The nanobody (VHH) studied here covers a mostly helical surface where acidic side chains lie among leucines and other nonpolar residues. That surface belongs to the RNA polymerase sigma factor 70 region 4 type 2 domain-containing protein of Micromonospora globispora, and the sequence used may be one domain of it. All structures and binding effects are computed, and none has been tested experimentally.

Target: MTYEEALDLLPVRYAQALHLRRLGCDEQAIAAELAVEPAAVGPMLQLAEAKLARLLAEPAEVAPSEGRGLQSPPEV

Starting nanobody: QVQLQESGGGLVQAGGSLRLSCAASGRTFSISGMGWFRQAPGKEREFVATIIWSGGRTYYTDSVKGRFTISRDNAKNTVYLQMNSLKPDDTAVYYCAATLAFGRGAPNEDRVLYWGQGTQVTVSS

This is the structural model for those sequences.
Amino acid sequence: MTYEEALDLLPVRYAQALHLRRLGCDEQAIAAELAVEPAAVGPMLQLAEAKLARLLAEPAEVAPSEGRGLQSPPEV
Amino acid sequence: QVQLQESGGGLVQAGGSLRLSCAASGRTFSISGMGWFRQAPGKEREFVATIIWSGGRTYYTDSVKGRFTISRDNAKNTVYLQMNSLKPDDTAVYYCAATLAFGRGAPNEDRVLYWGQGTQVTVSS
């Protein structure tokens, strides 16, 4: 799936943090928009990136843990 | 922050039409779409329609398909909901919603970053 498609599957605050970073916002600007402490932004982005990486590795159509589509894409 | 200002609500007879407007201001770069939800008396708020800025994709709840049309004026950061063939069951407070969504389907409320204050639509028989 695409990056934007994966953002739609993330919890919205994680998607918001990644979107703002992609627009060029630094951690302090991200914190202000999300109404969180600046110190929380780094860990939040790390978790958001990990969730995103899992989604980008999955078959295109299905949320995690469905029994259908367990096969990797043909590249495997 | 984004502020949303709804307008266009009111009283209309069944079979009539209304057009709702929602103007967004503030840091509009932080949202990726807009839409409408509604809450009828004694019911939970429900999704009505959305438009995704990228690609202009639209989604509607089934009960309004063919009767309601959402559209956007990019130059004014404004979306519209044209409501035709209105029924008493459409009576509700209609909320404008600024969303973070990129086109995987109709958003639920957890994709809403900012809400308007709501505008009343009343459809009488």
């Amino acid at each position: 799936m695409t990056y934007e498609e994966a953002l739609d599957l993330l919890p919205v605050r994680y998607a918001q943090a990644l979107h703002l970073r992609r627009l060029g916002c630094d951690e302090q600007a991200i914190a202000a928009e999300l109404a969180v402490e600046p110190a929380a932004v780094g860990p939040m982005l790390q978790l958001a990136e990990a969730k995103l990486a899992r989604l980008l590795a999955e078959p295109a159509e299905v949320a995690p843990s469905e029994g259908r589509g367990l096969q990797s894409p043909p590249e495997v | 922050q984004v502020q949303l200002q709804e307008s266009g609500g009111g009283l209309v007879q069944a079979g009539g039409s209304l057009r709702l407007s929602c103007a967004a201001s503030g840091r509009t770069f932080s949202i990726s779409g807009m839409g409408w939800f509604r809450q009828a008396p004694g019911k939970e708020r429900e999704f009505v329609a959305t438009i995704i800025w990228s690609g202009g994709r639209t989604y509607y709840t089934d009960s309004v398909k063919g009767r309601f049309t959402i559209s956007r004026d990019n130059a004014k950061n404004t979306v519209y909901l044209q409501m035709n063939s209105l029924k008493p069951d459409d009576t509700a407070v209609y909320y404008c919603a600024a969303t973070l969504a990129f086109g995987r389907g109709a958003p639920n409320e957890d994709r809403v970053l900012y809400w308007g204050q709501g505008t009343q639509v009343t459809v009488s028989s």

Residues are numbered sequentially along each chain, without an antibody numbering scheme. All mutations are in the binder. Each variant is built on and compared with the current lead, initially the starting nanobody, and its mutations carry forward only if it takes the lead.

## Variant 1: F29G

F29, in CDR1, rests against target L23. With F29G, modeled binding holds about steady. The G29 backbone hydrogen-bonds to target H19, and binder R27 now packs against target C25, which may offset the loss of the ring.

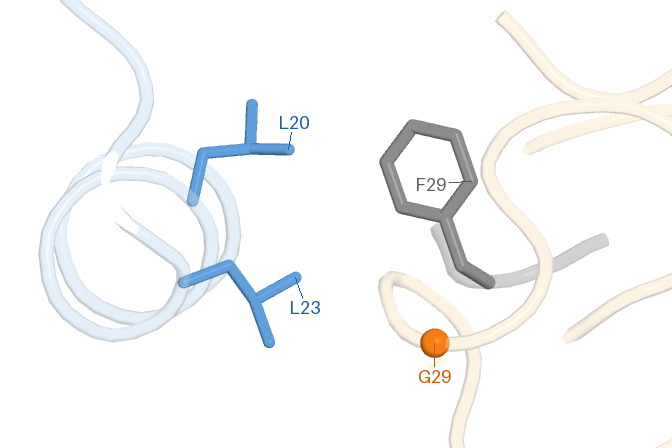
F29G beside target L20 and L23, with the old side chain in gray, the new in orange and target residues in blue. The close-ups each come from a single predicted structure, whose polar contacts are dashed; some don't hold up in repeat predictions, and the text doesn't count them.

## Variant 2: R111I

R111, in CDR3, hydrogen-bonds to the backbone of target L7, D8 and L10 and lies against D8 and V12. The predicted interface for R111I is worse than the current lead's. No reliable binding pose emerges, plausibly because isoleucine lacks arginine's reach and side-chain hydrogen-bond donors.

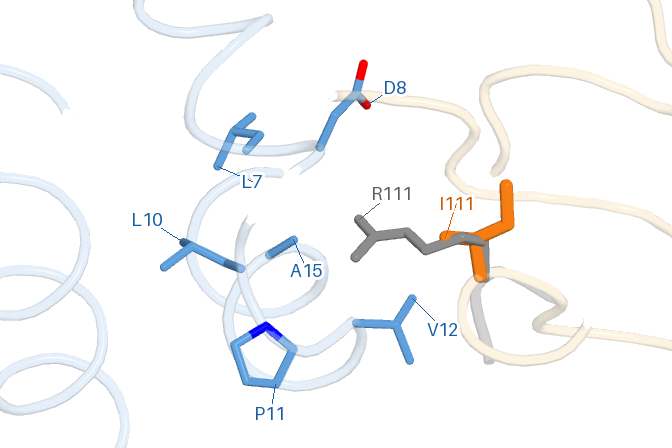
R111I laid onto the earlier pose, with target L7, D8, L10 and V12.

## Variant 3: L100Y/A101H

In CDR3, L100 nestles among target V12, A15, Q16 and H19, while A101 grazes target D8. Swapping in L100Y/A101H is predicted to give a weaker binder. The pose is uncertain. Two larger side chains may crowd the site, but their effects cannot be separated.

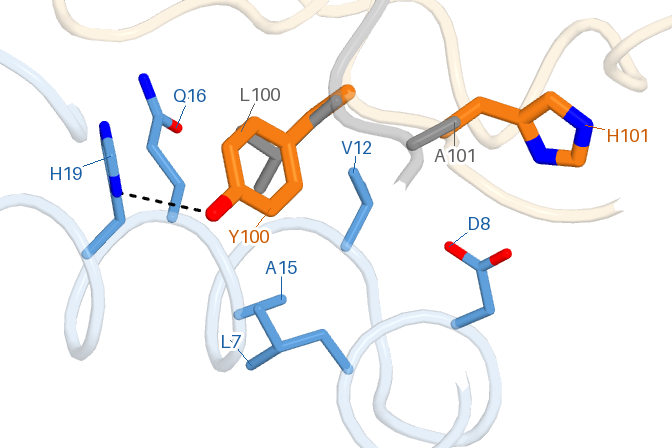
L100Y/A101H with target D8, V12, A15, Q16 and H19.

## Variant 4: R57S/A101S

R57, in CDR2, has no consistent target contact, and A101 only brushes target D8. With R57S/A101S, computed binding stays about level. S57 remains free and S101 still skims D8, suggesting that a small polar residue is tolerated at both sites.

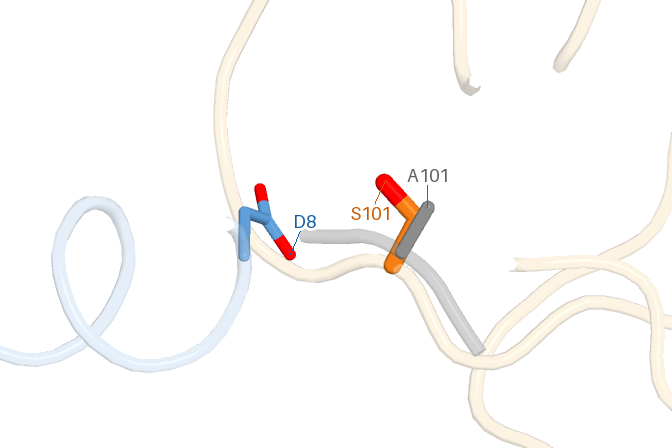
A101S beside target D8.

## Variant 5: W53L

W53, in CDR2, makes no lasting contact with the target. The modeled interface for W53L is about equal to the current lead's. L53 is also unengaged, which probably explains the tolerance, although binder F29 gains a backbone hydrogen bond to target H19.

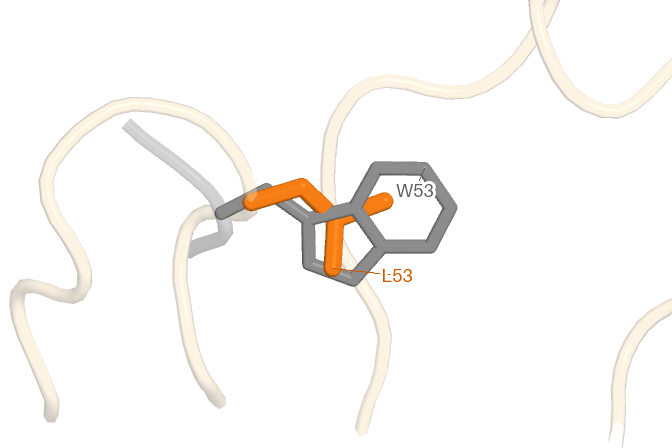
W53L, with no target residue close enough to draw.

## Variant 6: S30I

S30, in CDR1, touches target E33 and hydrogen-bonds to it. Swapping in S30I is expected to give a stronger binder, and this variant becomes the lead. I30 gives up the hydrogen bond but packs against both E33 and target L20. Covering that leucine with a nonpolar side chain is probably worth more than the lost bond.

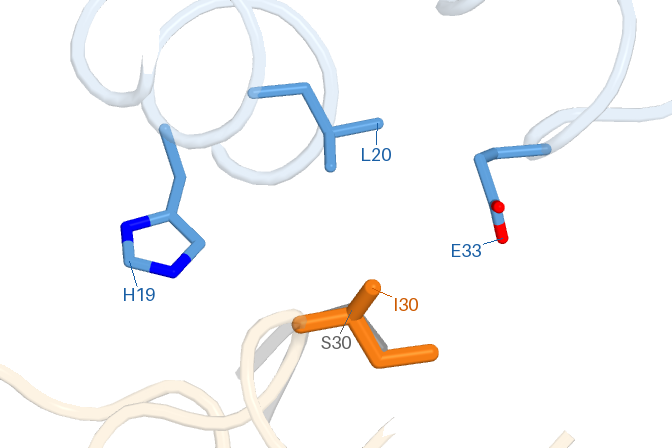
S30I with target H19, L20 and E33.

## Variant 7: D110E

D110, in CDR3, makes only glancing contact with target V12. With D110E, modeled binding is essentially unchanged. The longer side chain keeps the same charge and the same marginal contact, so the target probably senses little difference.

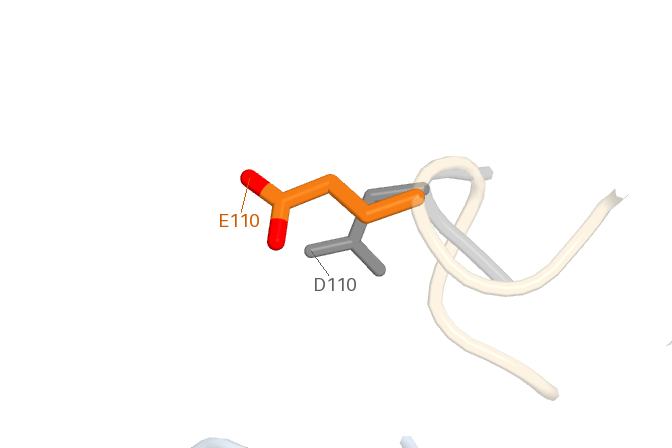
D110E, with the old binder laid onto the new pose and no target residue close enough to draw.

## Variant 8: G105A/P107S/D110E

In CDR3, G105 and P107 have no stable target contacts, and D110 grazes target V12. The predicted interface for G105A/P107S/D110E is better than the current lead's, and all three mutations carry forward. A105 packs against target D8, and binder S54 gains a hydrogen bond to target E4. S107 stays free and E110 remains peripheral. The added methyl group or a change in loop shape may help, but only D110E has been tried alone, with little effect.

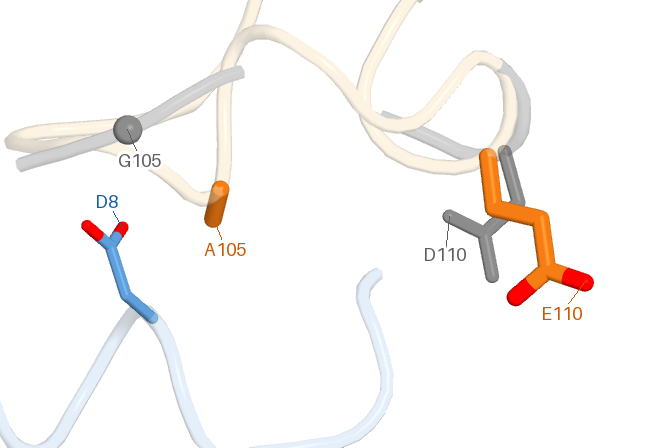
G105A and D110E with target D8, the old binder laid onto the new pose.

## Variant 9: I30L/F102Y/L113R

I30 contacts target L20 and E33. In CDR3, F102 lies against target E4, L7 and D8, with a backbone hydrogen bond to D8, and L113 rests on target Q16. Swapping in I30L/F102Y/L113R is predicted to give a much weaker binder. The complex has no dependable pose. Three packing sites change together, so the loss cannot be assigned to any one.

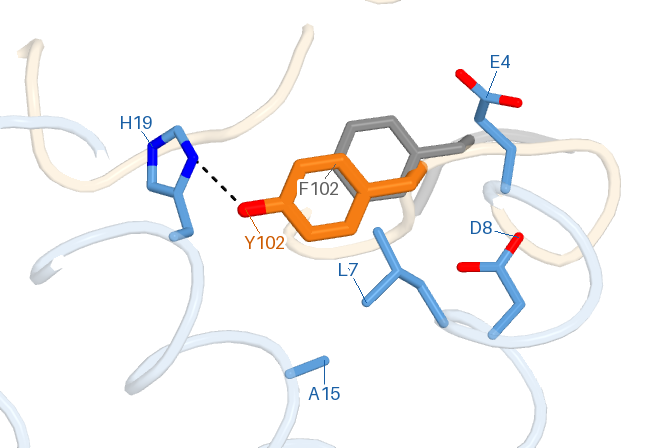
F102Y with target E4, L7, D8, A15 and H19.

## Variant 10: F29Y/I31L/L113N

In the current lead's CDR1, F29 skims target H19, L20, L23 and C25, and I31 brushes H19. L113 packs against target Q16. With F29Y/I31L/L113N, computed binding drops sharply. Y29 meets L23 and N113 hydrogen-bonds to Q16, while L31 loses touch. Binder L100, F102 and R111 lose contacts with target A15, D8 and L7, respectively, so a loosened CDR3 may outweigh the local gains.

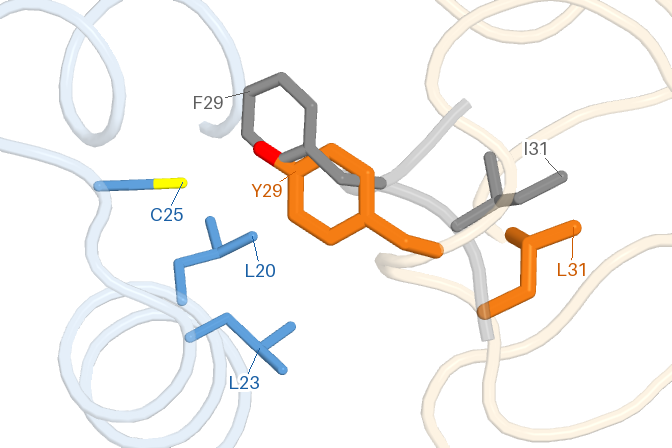
F29Y and I31L with target L20, L23 and C25.

## Variant 11: R57K/A105P

R57 now just reaches target E4, and A105 sits against target D8. The modeled interface for R57K/A105P is worse than the current lead's. Neither new residue holds a contact. Binder R104 gains packing and a backbone hydrogen bond at D8, but F102 stops packing there and S54 loses its bond to E4. Proline may distort the loop, though its effect is not isolated.

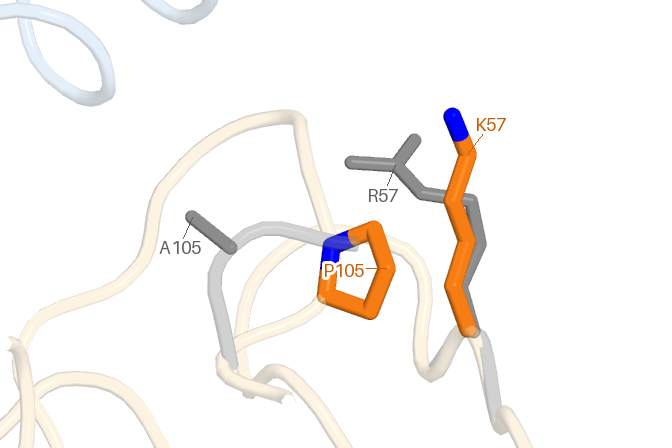
R57K/A105P, with the old binder laid onto the new pose and no target residue close enough to draw.

## Variant 12: F102I/R111Y

F102 covers target E4, L7 and D8, while R111 bonds to the backbone of target L7 and L10 and contacts D8 and V12. Swapping in F102I/R111Y is expected to give a far weaker binder. No trustworthy pose is found. Losing arginine probably contributes, as in variant 2, and losing the phenyl ring may add to the cost.

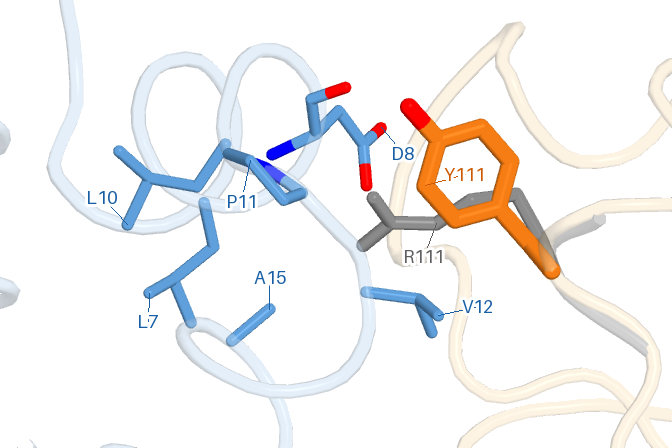
R111Y laid onto the earlier pose, with target L7, D8, L10 and V12.

## Variant 13: I52L

I52, in CDR2, has no persistent target contact. With I52L, predicted binding holds roughly steady. L52 also stays clear. Binder R104 and A105 gain backbone hydrogen bonds to target D8 as F102 loses its packing there, changes that may cancel out.

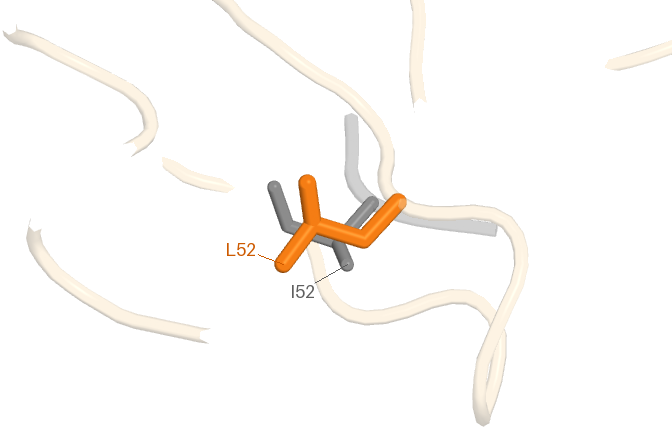
I52L, with no target residue close enough to draw.

## Variant 14: R27K/R111K

R27, in CDR1, forms a salt bridge with target E33, and R111 bonds to the backbone of target L7 and L10 while contacting D8 and V12. The computed interface for R27K/R111K is far worse than the current lead's, and no reliable pose remains. Lysine keeps the charge, so arginine's flat guanidinium group, with its wider spread of hydrogen-bond donors, probably matters at one or both sites.

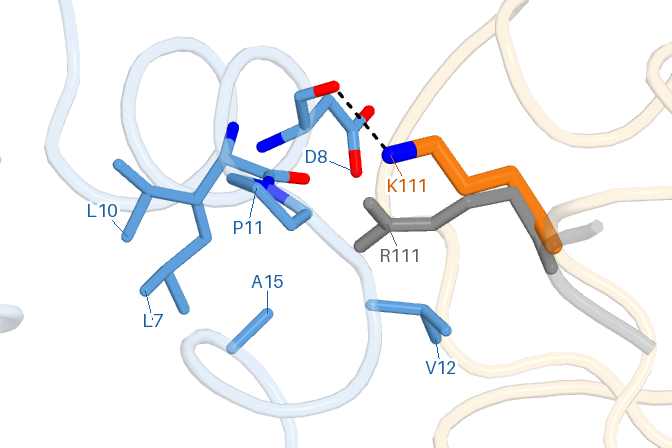
R111K with target L7, D8, L10 and V12.

## Variant 15: W53L/G55D

Neither W53 nor G55, both in CDR2, touches the target consistently. Swapping in W53L/G55D is predicted to give a stronger binder, and the pair carries forward. Both new residues remain unengaged, and binder S54 loses its hydrogen bond to target E4, so the contacts do not explain the gain. W53L alone was neutral, which hints at G55D or the combination, but that test used an earlier lead.

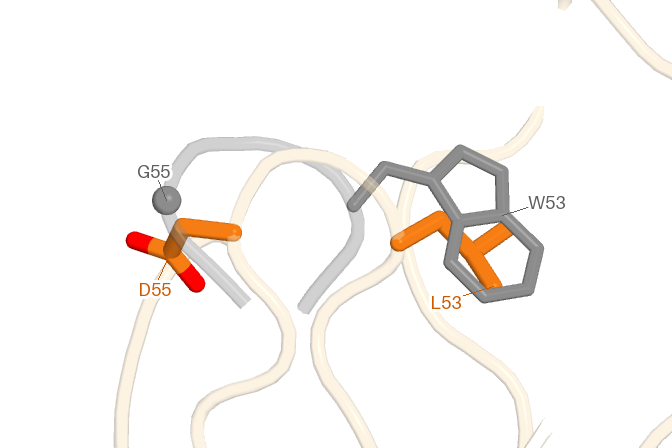
W53L/G55D, with no target residue close enough to draw.

## Variant 16: F29L/A101N

F29 packs against target L23, and A101 grazes target D8. With F29L/A101N, modeled binding falls steeply. L29 only brushes target H19 and L23, and N101 still skims D8. Binder L100 gains contact with target V12, but A105 leaves D8 and D55 approaches the like-charged target E4. Since F29G was tolerated, these wider shifts seem a likelier cause than loss of the ring alone.

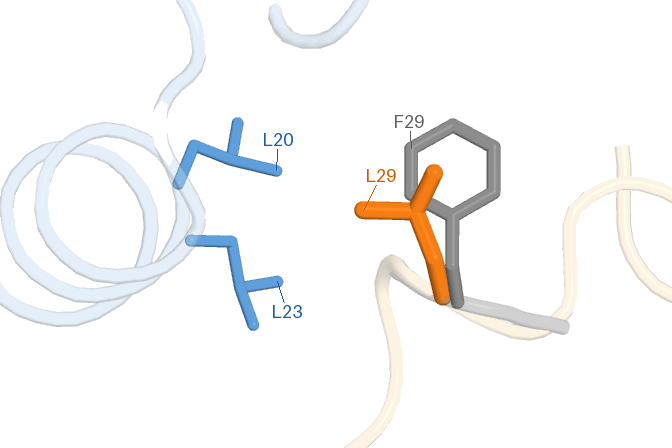
F29L with target L20 and L23, the old binder laid onto the new pose.

## Variant 17: I30H

I30 lies against target L20 and E33. The predicted interface for I30H is worse than the current lead's. H30 keeps both contacts and hydrogen-bonds to E33, and binder F29 gains packing on target L20 and C25. Extra contacts thus bring no benefit, perhaps because a polar ring suits the leucine surface less well than isoleucine does.

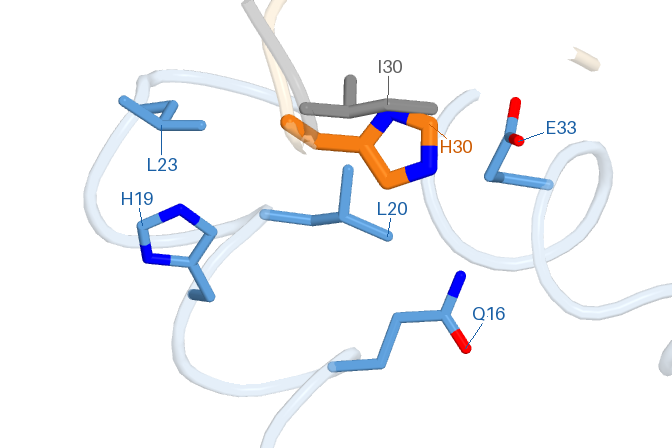
I30H with target H19, L20, L23 and E33.

## Variant 18: A105G/N108S

A105 rests on target D8, while N108, also in CDR3, has no regular target contact. Swapping in A105G/N108S is expected to give a much weaker binder. G105 makes a backbone hydrogen bond to D8, but binder F102 loses its packing and R111 its salt bridge there. Binder Y114 loses its hydrogen bond to target E33, D55 nears target E4, and L100 gains contact with target V12. Glycine may loosen the loop, although N108S could contribute.

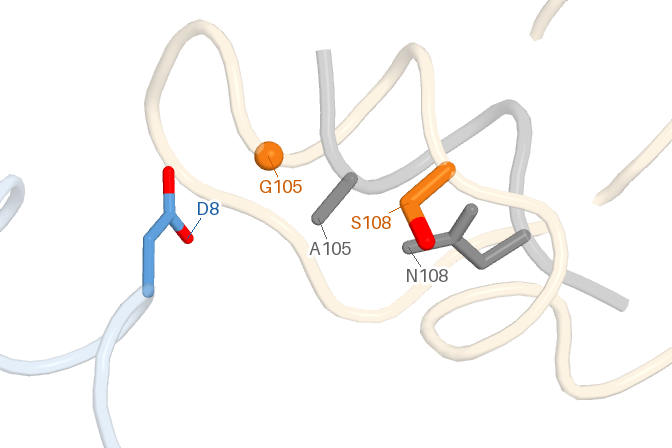
A105G/N108S beside target D8.

## The final design and what the target favors

Variant 15 is the best design overall, carrying S30I/W53L/G55D/G105A/P107S/D110E. It is predicted to bind far better than the starting nanobody, with moderate confidence in the modeled interface.

Final nanobody: QVQLQESGGGLVQAGGSLRLSCAASGRTFIISGMGWFRQAPGKEREFVATIILSDGRTYYTDSVKGRFTISRDNAKNTVYLQMNSLKPDDTAVYYCAATLAFGRAASNEERVLYWGQGTQVTVSS

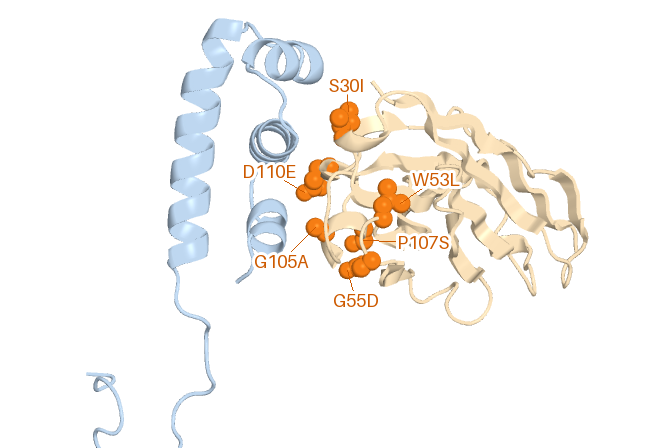
The final complex, with the target in pale blue, the binder in pale orange and side chains that differ from the start as orange spheres.

The predictions favor a CDR3 gathered around target D8. Binder R111 pairs with that acid and bonds to the backbone of target L7 and L10, and every variant replacing it fares worse. They also favor keeping the ring of F102 against target E4, L7, D8 and H19, a small alanine at 105 against D8, and the leucines L100 against target A15, Q16 and H19 and L113 against Q16. The evidence for these four positions comes only from combined mutations.

Around target E33, the favored arrangement keeps the salt bridge from binder R27 and hydrogen bonds from Y114 and the Q1 backbone. Position 30 does best with nonpolar isoleucine covering target L20, while position 29 tolerates glycine and CDR2 accepts several substitutions. The models argue against replacing R111, even with a like charge, against polar residues at 30, and against changes that disturb CDR3 packing at D8, even when they add hydrogen bonds.